# Mutating a nanobody against a VOC family protein

The target was a protein of the vicinal oxygen chelate (VOC) family, or possibly one domain of it. The binding site lay along a helix and extended onto a nearby loop and strands.

Target sequence: MKIHGLHHSAYRCRDSEETRAFYEDFLGLPLAEAVAIGGTKTGRNAGVLHTFFRMEDGSYLAFFEAPGMPFEFKEQHDFDLHVALEASEETSRYMLEKAHAEGKEARGPVDHGIGISVYFRDPNGYVVELVNKTPRHDELMDPDRNGARGKLDRWQRAQS

Starting nanobody, 121 residues: EVQLVESGGGVVQPGRSLRLSCAASGFSLSWYYMHWVRQAPGKGLEWIGNIGILGRTNYNPSLKSLVTISRDDSTNTLYLQMNSLRAEDTAIYYCARSTTITKDIDDFDYWGKGTLVTVSS

Predicted complex (target, then binder):
Amino acid sequence: MKIHGLHHSAYRCRDSEETRAFYEDFLGLPLAEAVAIGGTKTGRNAGVLHTFFRMEDGSYLAFFEAPGMPFEFKEQHDFDLHVALEASEETSRYMLEKAHAEGKEARGPVDHGIGISVYFRDPNGYVVELVNKTPRHDELMDPDRNGARGKLDRWQRAQS
Amino acid sequence: EVQLVESGGGVVQPGRSLRLSCAASGFSLSWYYMHWVRQAPGKGLEWIGNIGILGRTNYNPSLKSLVTISRDDSTNTLYLQMNSLRAEDTAIYYCARSTTITKDIDDFDYWGKGTLVTVSS
Repeated sequence: MKIHGLHHSAYRCRDSEETRAFYEDFLGLPLAEAVAIGGTKTGRNAGVLHTFFRMEDGSYLAFFEAPGMPFEFKEQHDFDLHVALEASEETSRYMLEKAHAEGKEARGPVDHGIGISVYFRDPNGYVVELVNKTPRHDELMDPDRNGARGKLDRWQRAQS
Repeated sequence: EVQLVESGGGVVQPGRSLRLSCAASGFSLSWYYMHWVRQAPGKGLEWIGNIGILGRTNYNPSLKSLVTISRDDSTNTLYLQMNSLRAEDTAIYYCARSTTITKDIDDFDYWGKGTLVTVSS
């Protein structure tokens, strides 16, 4: 029995058009669907809008705009939460210059060994990473060679 | 270690052309903005121009017709072609790097040591 892959991830957004401009117009991810959920006849209780932005592998980034449900939008630290999207070096270099030309927050390049990354901040405060794999990616991510389980076990012992 | 090393300077007659090179090591030119800057004797630093991540060039308007900036990503080398040289082009020529779109030389994070060009008859 196997899980086949990521279908979508979903996050809160504070404004669906603002989010669409970033993910579709800036990042180039087409708006694939927008589903309205709930609401009232009078319009006093806002419903939820669920939007989907498609990636080349058929997966989606998705968002909920839910104005009736409290949620704290903050500038996320990289360790808090971010999404890393796989892209070519050519795409990452293109997007980095595009961000600079449009005055958007951008960081990088950063060489992680497994990949070279550039980072952007979306209008909701989330960090979006583009990572392009280096030739060493599969070697460095091989748990039979990198000692991943042992590293975790050592960390767990140090916390006790 | 990031290093920038300029070469190709020397004495050249007025009216001639000269190409300067800047060999980069420790980083790939194609991820950064690369600049040429010069300093004539007794003068301040003068920004000549740059080449961006995607290869677009921008020039100081007063020098635009006289210079061409290019790079060769396969050799990791930046170039400055200068034409119709005059005595006022005598200067130390530097290459420099920035991580953002900027013309402000205070924002450049790495500099070469410079190469001297003397235009003399």

All structures and binding outcomes here were computed, and none was measured in the laboratory. Numbering is sequential along each chain and follows no antibody scheme.

In the starting model, the nanobody's CDR1 loop reached from the target helix (Glu89 to Ala101) across to Pro109, Ile116 and Val118. CDR2 lay against target Arg93, Tyr94, Leu96 and Glu97, and CDR3 met target His100. Each step mutated the best design so far.

## Step 1: Tyr33Leu

Tyr33Leu, in CDR1, had a strongly negative predicted effect. The tyrosine had rested against target His100 and hydrogen-bonded to it, whereas the mutant could not be placed reliably on the target. Leucine lacks both the ring and the hydroxyl, and either loss may have mattered.

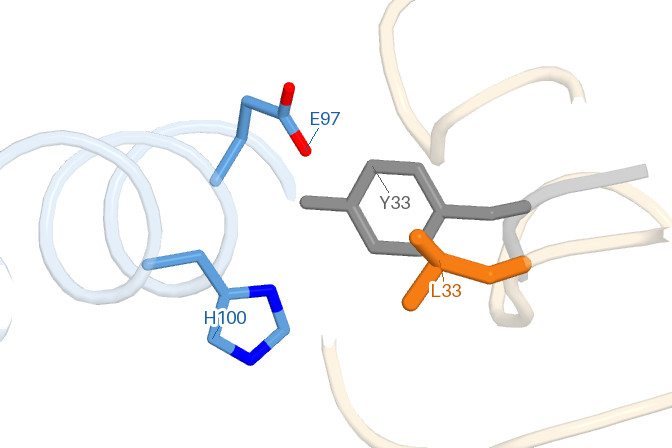
Tyr33Leu near target Glu97 and His100, with the old side chain gray, the new one orange and target residues blue. Throughout, dashed lines are the polar contacts of just the one model drawn; the text counts only contacts that most of the models share.

## Step 2: Ser30Arg/Leu54Asp

The predicted effect of Ser30Arg/Leu54Asp was strongly negative. In CDR1, the Ser30 backbone had hydrogen-bonded to target Arg93; in CDR2, Leu54 had touched target Tyr94 and Glu97, bonding to the latter through its backbone. No dependable complex emerged. Each mutation brought a charge near a like one, so repulsion was plausible, but their contributions could not be separated.

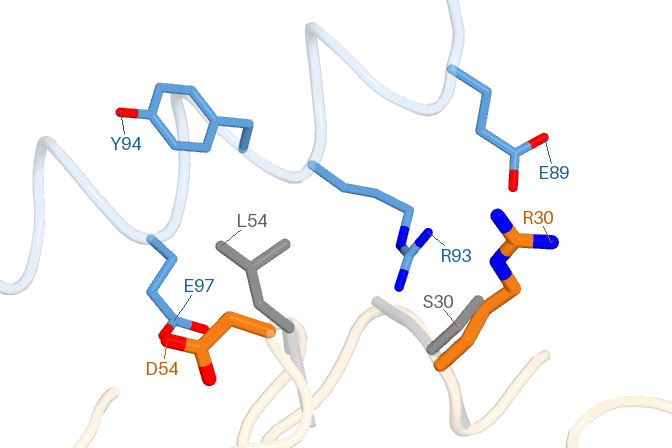
Ser30Arg/Leu54Asp, overlaid on the earlier pose, with target Glu89, Arg93, Tyr94 and Glu97.

## Step 3: Tyr33Lys

For Tyr33Lys, the predicted effect was large and negative. The binding mode became uncertain, suggesting that a flexible, charged chain could not replace the flat ring against target His100, even though lysine can donate hydrogen bonds.

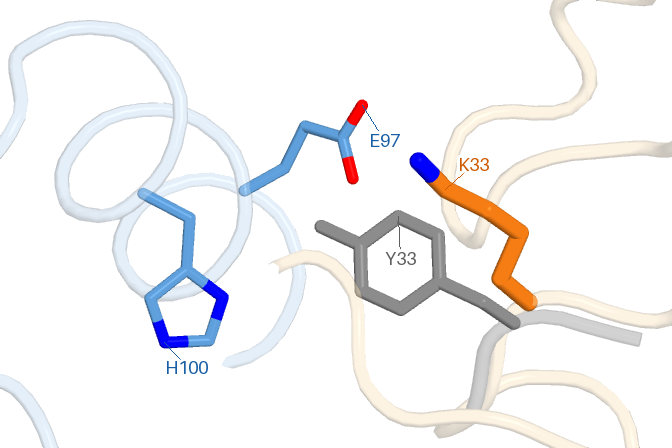
Tyr33Lys beside target Glu97 and His100.

## Step 4: Tyr33Ala/Leu54Pro

Combining Tyr33Ala with Leu54Pro gave a strongly negative predicted effect, and no convincing placement. Alanine removed the ring that met target His100, while proline, which has no backbone NH, may have disrupted the bond to target Glu97. Either could have been responsible.

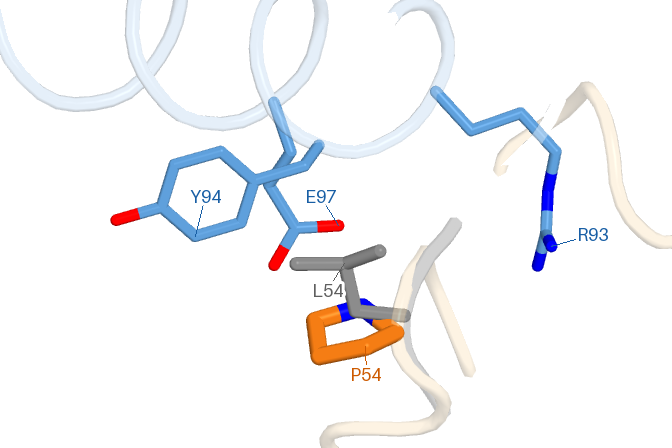
Leu54Pro, overlaid on the earlier pose, with target Arg93, Tyr94 and Glu97.

## Step 5: Ser30Tyr

Ser30Tyr was strongly negative in its predicted effect. Serine had sat close enough to target Arg93 for a backbone hydrogen bond, so a bulky ring perhaps did not fit. The mutant complex was too uncertain to confirm this.

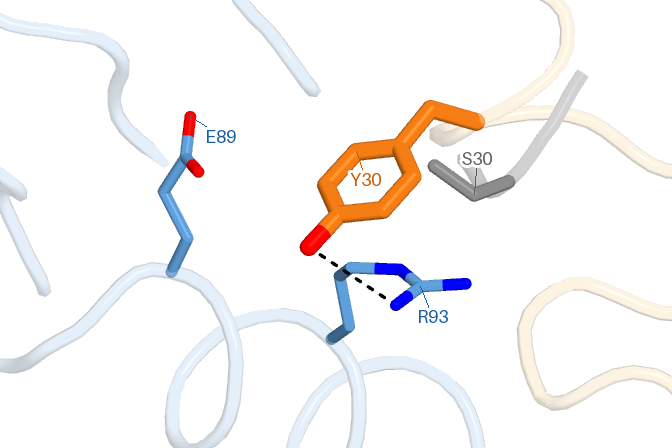
Ser30Tyr near target Glu89 and Arg93.

## Step 6: Arg56Lys/Thr99Val

Arg56Lys/Thr99Val had a positive predicted effect, and both mutations were carried forward. In CDR2, Arg56 had only grazed target Glu97, and lysine made no lasting contact. In CDR3, Thr99 had scarcely reached target His100, whereas Val99 formed a backbone hydrogen bond to it. Binder Ile101 also gained contact with target Ala101, although binder Tyr33 lost its hydrogen bond. CDR3 may have settled better against the helix, but neither mutation was tested alone.

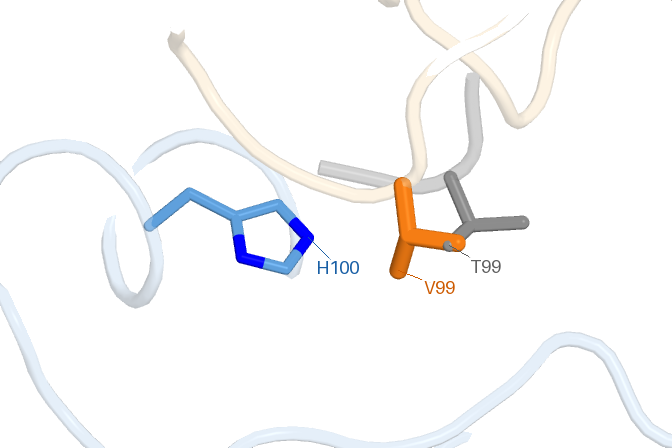
Thr99Val beside target His100.

## Step 7: Ser30Asp/Tyr32Arg

Introducing Ser30Asp/Tyr32Arg into CDR1 produced a large negative predicted effect. Ser30 had touched and hydrogen-bonded to target Arg93, and Tyr32 had lain against target Pro109; afterward, the nanobody had no well-defined position. Aromatic rings pack well on proline, so losing Tyr32 may have been costly, though the aspartate could also have contributed.

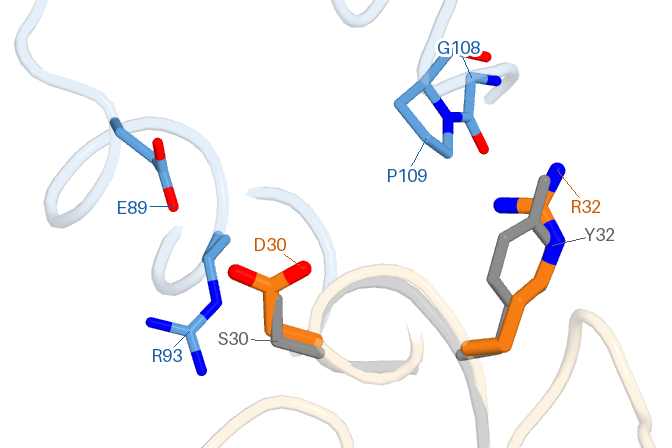
Ser30Asp/Tyr32Arg, overlaid on the earlier pose, with target Glu89, Arg93, Gly108 and Pro109.

## Step 8: Leu29Ile

The predicted effect of Leu29Ile was essentially neutral, and leucine was retained. Neither residue at this CDR1 position made persistent contact with the target, which probably explained the tolerance for a similar hydrophobic side chain.

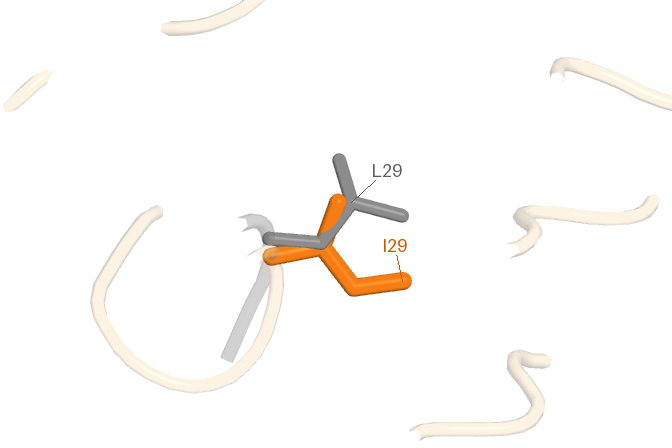
Leu29Ile, with no target residue near enough to be drawn.

## Step 9: Ile53Leu

With Ile53Leu, in CDR2, the predicted effect was positive, and the mutant became the best design so far. Both residues lay against target Arg93, Leu96 and Glu97 and made backbone hydrogen bonds to Arg93 and Glu97. Elsewhere, binder Tyr33 regained its hydrogen bond to target His100 as binder Val99 lost its own, and binder Leu54 stopped packing against target Glu97. These exchanges did not clearly explain the gain. Moving the side-chain branch away from the backbone may have eased the fit.

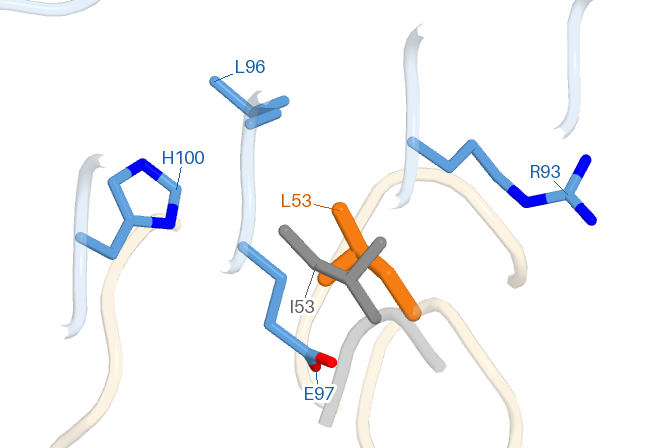
Ile53Leu among target Arg93, Leu96, Glu97 and His100.

## Step 10: Gly52Tyr

Gly52Tyr, also in CDR2, had a positive predicted effect and was kept. Glycine had hardly reached target Glu97, but tyrosine packed against it. Binder Leu53 gave up its packing on that glutamate, while the Leu54 backbone bond to it, seen in the starting model, reappeared. The ring probably covered surface that glycine had left open.

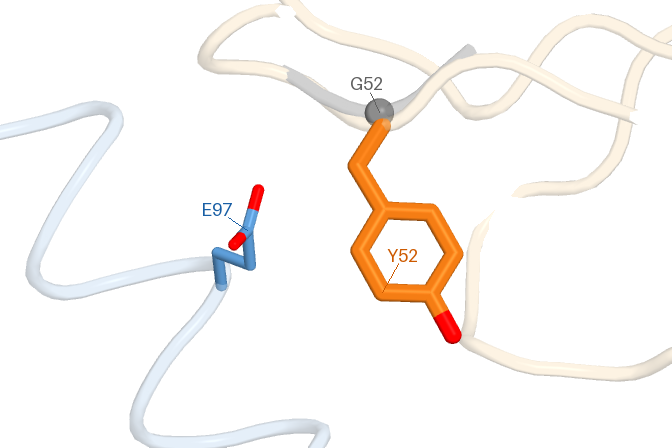
Gly52Tyr beside target Glu97.

## Step 11: Trp31Tyr/Tyr33Thr

For the CDR1 pair Trp31Tyr/Tyr33Thr, the predicted effect was strongly negative. Trp31 had nestled among target Glu89, Ser92, Arg93, Leu96, Pro109, Ile116 and Val118, while Tyr33 had met target Glu97 and His100. No reliable arrangement remained. The smaller side chains may have left both patches poorly filled, though their separate costs were unknown.

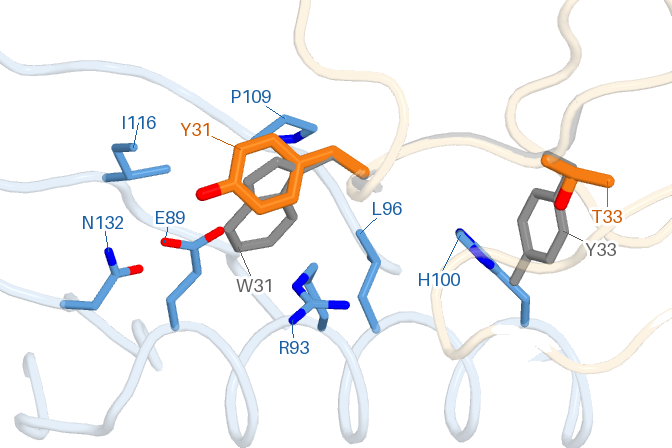
Trp31Tyr/Tyr33Thr, overlaid on the earlier pose, with target residues including Arg93, Leu96, His100, Pro109 and Ile116.

## Step 12: Tyr52Ala

Tyr52Ala gave a negative predicted effect, so tyrosine stayed. Alanine only brushed target Glu97, and binder Leu53 lost its backbone hydrogen bond to target Arg93. This supported the inference that a large side chain here helped to seat CDR2.

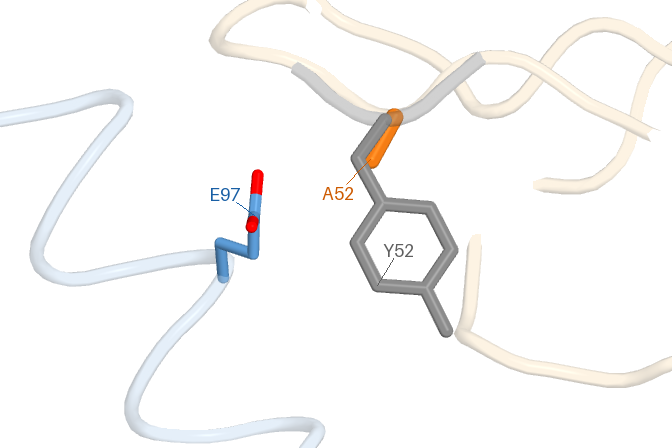
Tyr52Ala near target Glu97.

## Step 13: Tyr52Phe

Tyr52Phe was about neutral in predicted effect and was not adopted. Phenylalanine rested on target Glu97 as tyrosine had. Taken with the glycine and alanine results, this suggested that the ring supplied the benefit and the hydroxyl added little.

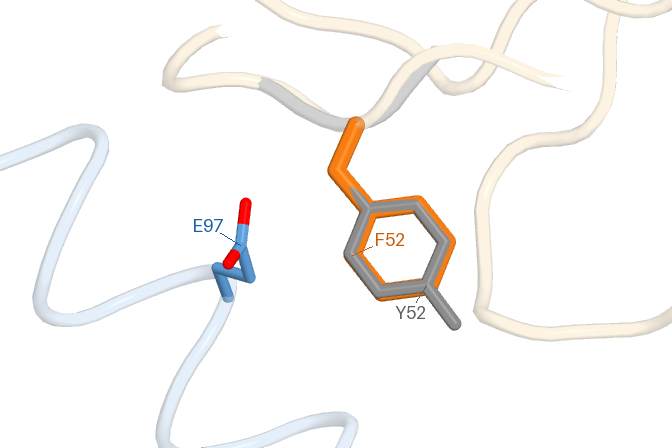
Tyr52Phe near target Glu97.

## Step 14: Thr100Pro

In CDR3, Thr100Pro had a large negative predicted effect. Binder Thr100 had leaned on target His100, but proline kept no stable contact. Target Arg93 also lost its bond to the binder's Leu53 backbone and was no longer near the like charge of framework Arg71. These more distant changes suggested that proline reshaped the loop and shifted the nanobody, outweighing any relief of repulsion.

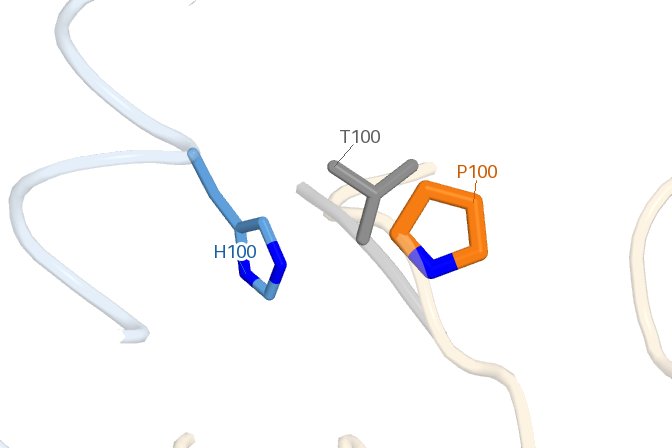
Thr100Pro beside target His100.

## Step 15: Trp31Asn

The predicted effect of Trp31Asn was strongly negative, with no trustworthy complex remaining. Tryptophan had spanned the hydrophobic patch of target Leu96, Pro109, Ile116 and Val118, along with the neighboring helix residues. Small, polar asparagine probably could not cover that surface, and here the loss could be traced to position 31 alone.

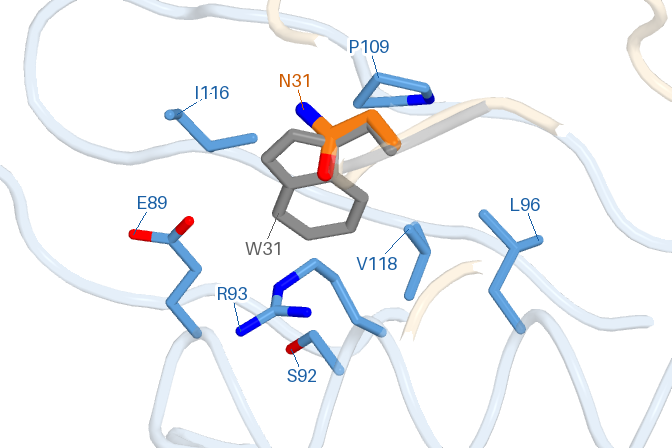
Trp31Asn, overlaid on the earlier pose, with target Glu89, Ser92, Arg93, Leu96, Pro109, Ile116 and Val118.

## Step 16: Ser30Trp/Trp31Lys

Ser30Trp/Trp31Lys brought a strongly negative predicted effect and left the binding geometry unresolved. It added bulk where serine had touched target Arg93 and put a charge where tryptophan had covered the hydrophobic patch. A tryptophan one position earlier apparently could not compensate and may itself have been harmful.

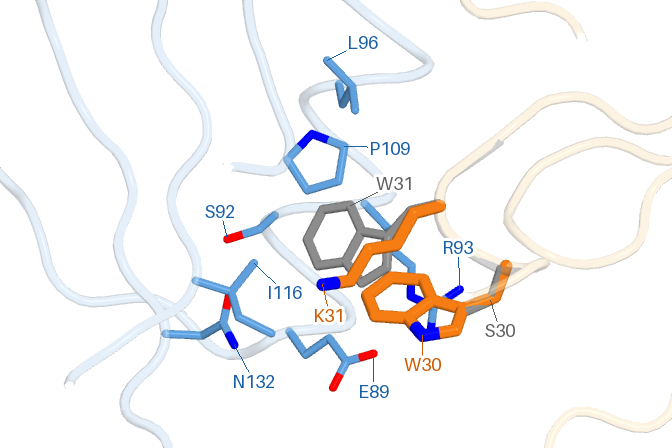
Ser30Trp/Trp31Lys, overlaid on the earlier pose, with target residues including Glu89, Arg93, Leu96, Pro109 and Ile116.

## Step 17: Tyr33Asn

With Tyr33Asn, the predicted effect was large and negative. Tyrosine had packed against target Glu97 and His100 and hydrogen-bonded to the histidine, while the mutant found no secure placement. Asparagine can form hydrogen bonds, but like leucine and lysine it has no aromatic ring, the likeliest missing feature.

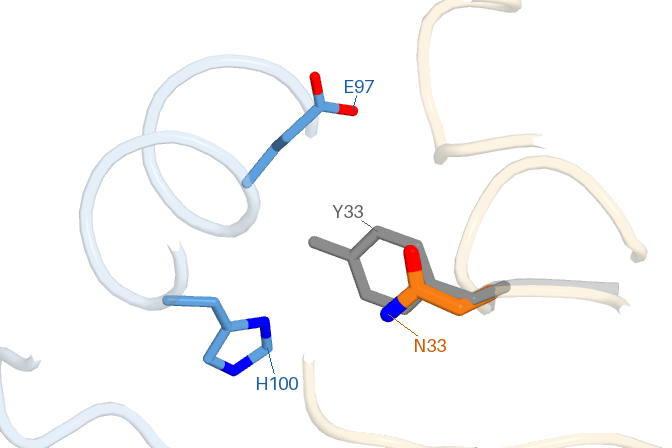
Tyr33Asn beside target Glu97 and His100.

## The final design: Gly52Tyr/Ile53Leu/Arg56Lys/Thr99Val

The best design overall came from step 10 and also carried the mutations of steps 6 and 9. Relative to the start, their combined predicted effect was strongly positive, and the interface was modelled with confidence.

Final sequence: EVQLVESGGGVVQPGRSLRLSCAASGFSLSWYYMHWVRQAPGKGLEWIGNIYLLGKTNYNPSLKSLVTISRDDSTNTLYLQMNSLRAEDTAIYYCARSVTITKDIDDFDYWGKGTLVTVSS

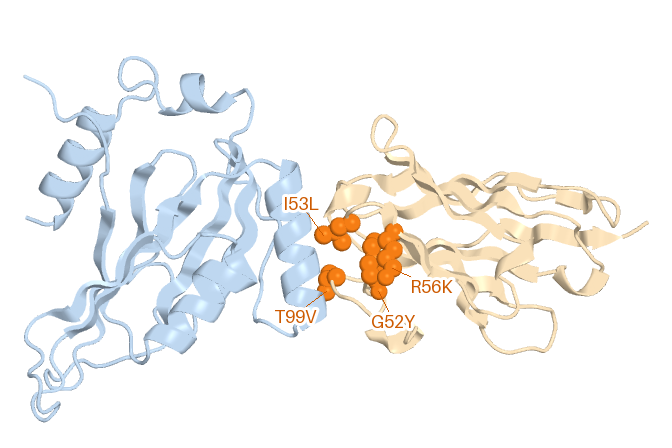
The final complex, with the target pale blue, the binder pale orange and side chains that differ from the start as orange spheres.

## What the target wants from a binder

In CDR1, the predictions favored tryptophan at 31 over the target's hydrophobic patch and tyrosine at 33 against target Glu97 and His100. They also favored a small serine at 30. Tyr32 covered target Pro109, although its importance was never isolated.

In CDR2, they favored an aromatic ring at 52 against target Glu97, and leucine over isoleucine at 53. Leu53 and Leu54 combined packing along the helix with backbone hydrogen bonds to it. In the final CDR3, the Val99 backbone again bonded to target His100, with binder Thr100 and Ile101 packed alongside; Val99 was supported only jointly with Lys56.

The predictions argued against small or charged residues at 31, nonaromatic residues at 33, bulk at 30 and proline at 100. Charges at 30, 32 or 54 and proline at 54 also appeared in poorly performing designs, though only in double mutants. Overall, the favored binder laid aromatic and aliphatic side chains along the helix and the adjoining patch while keeping its loop backbones available for hydrogen bonding.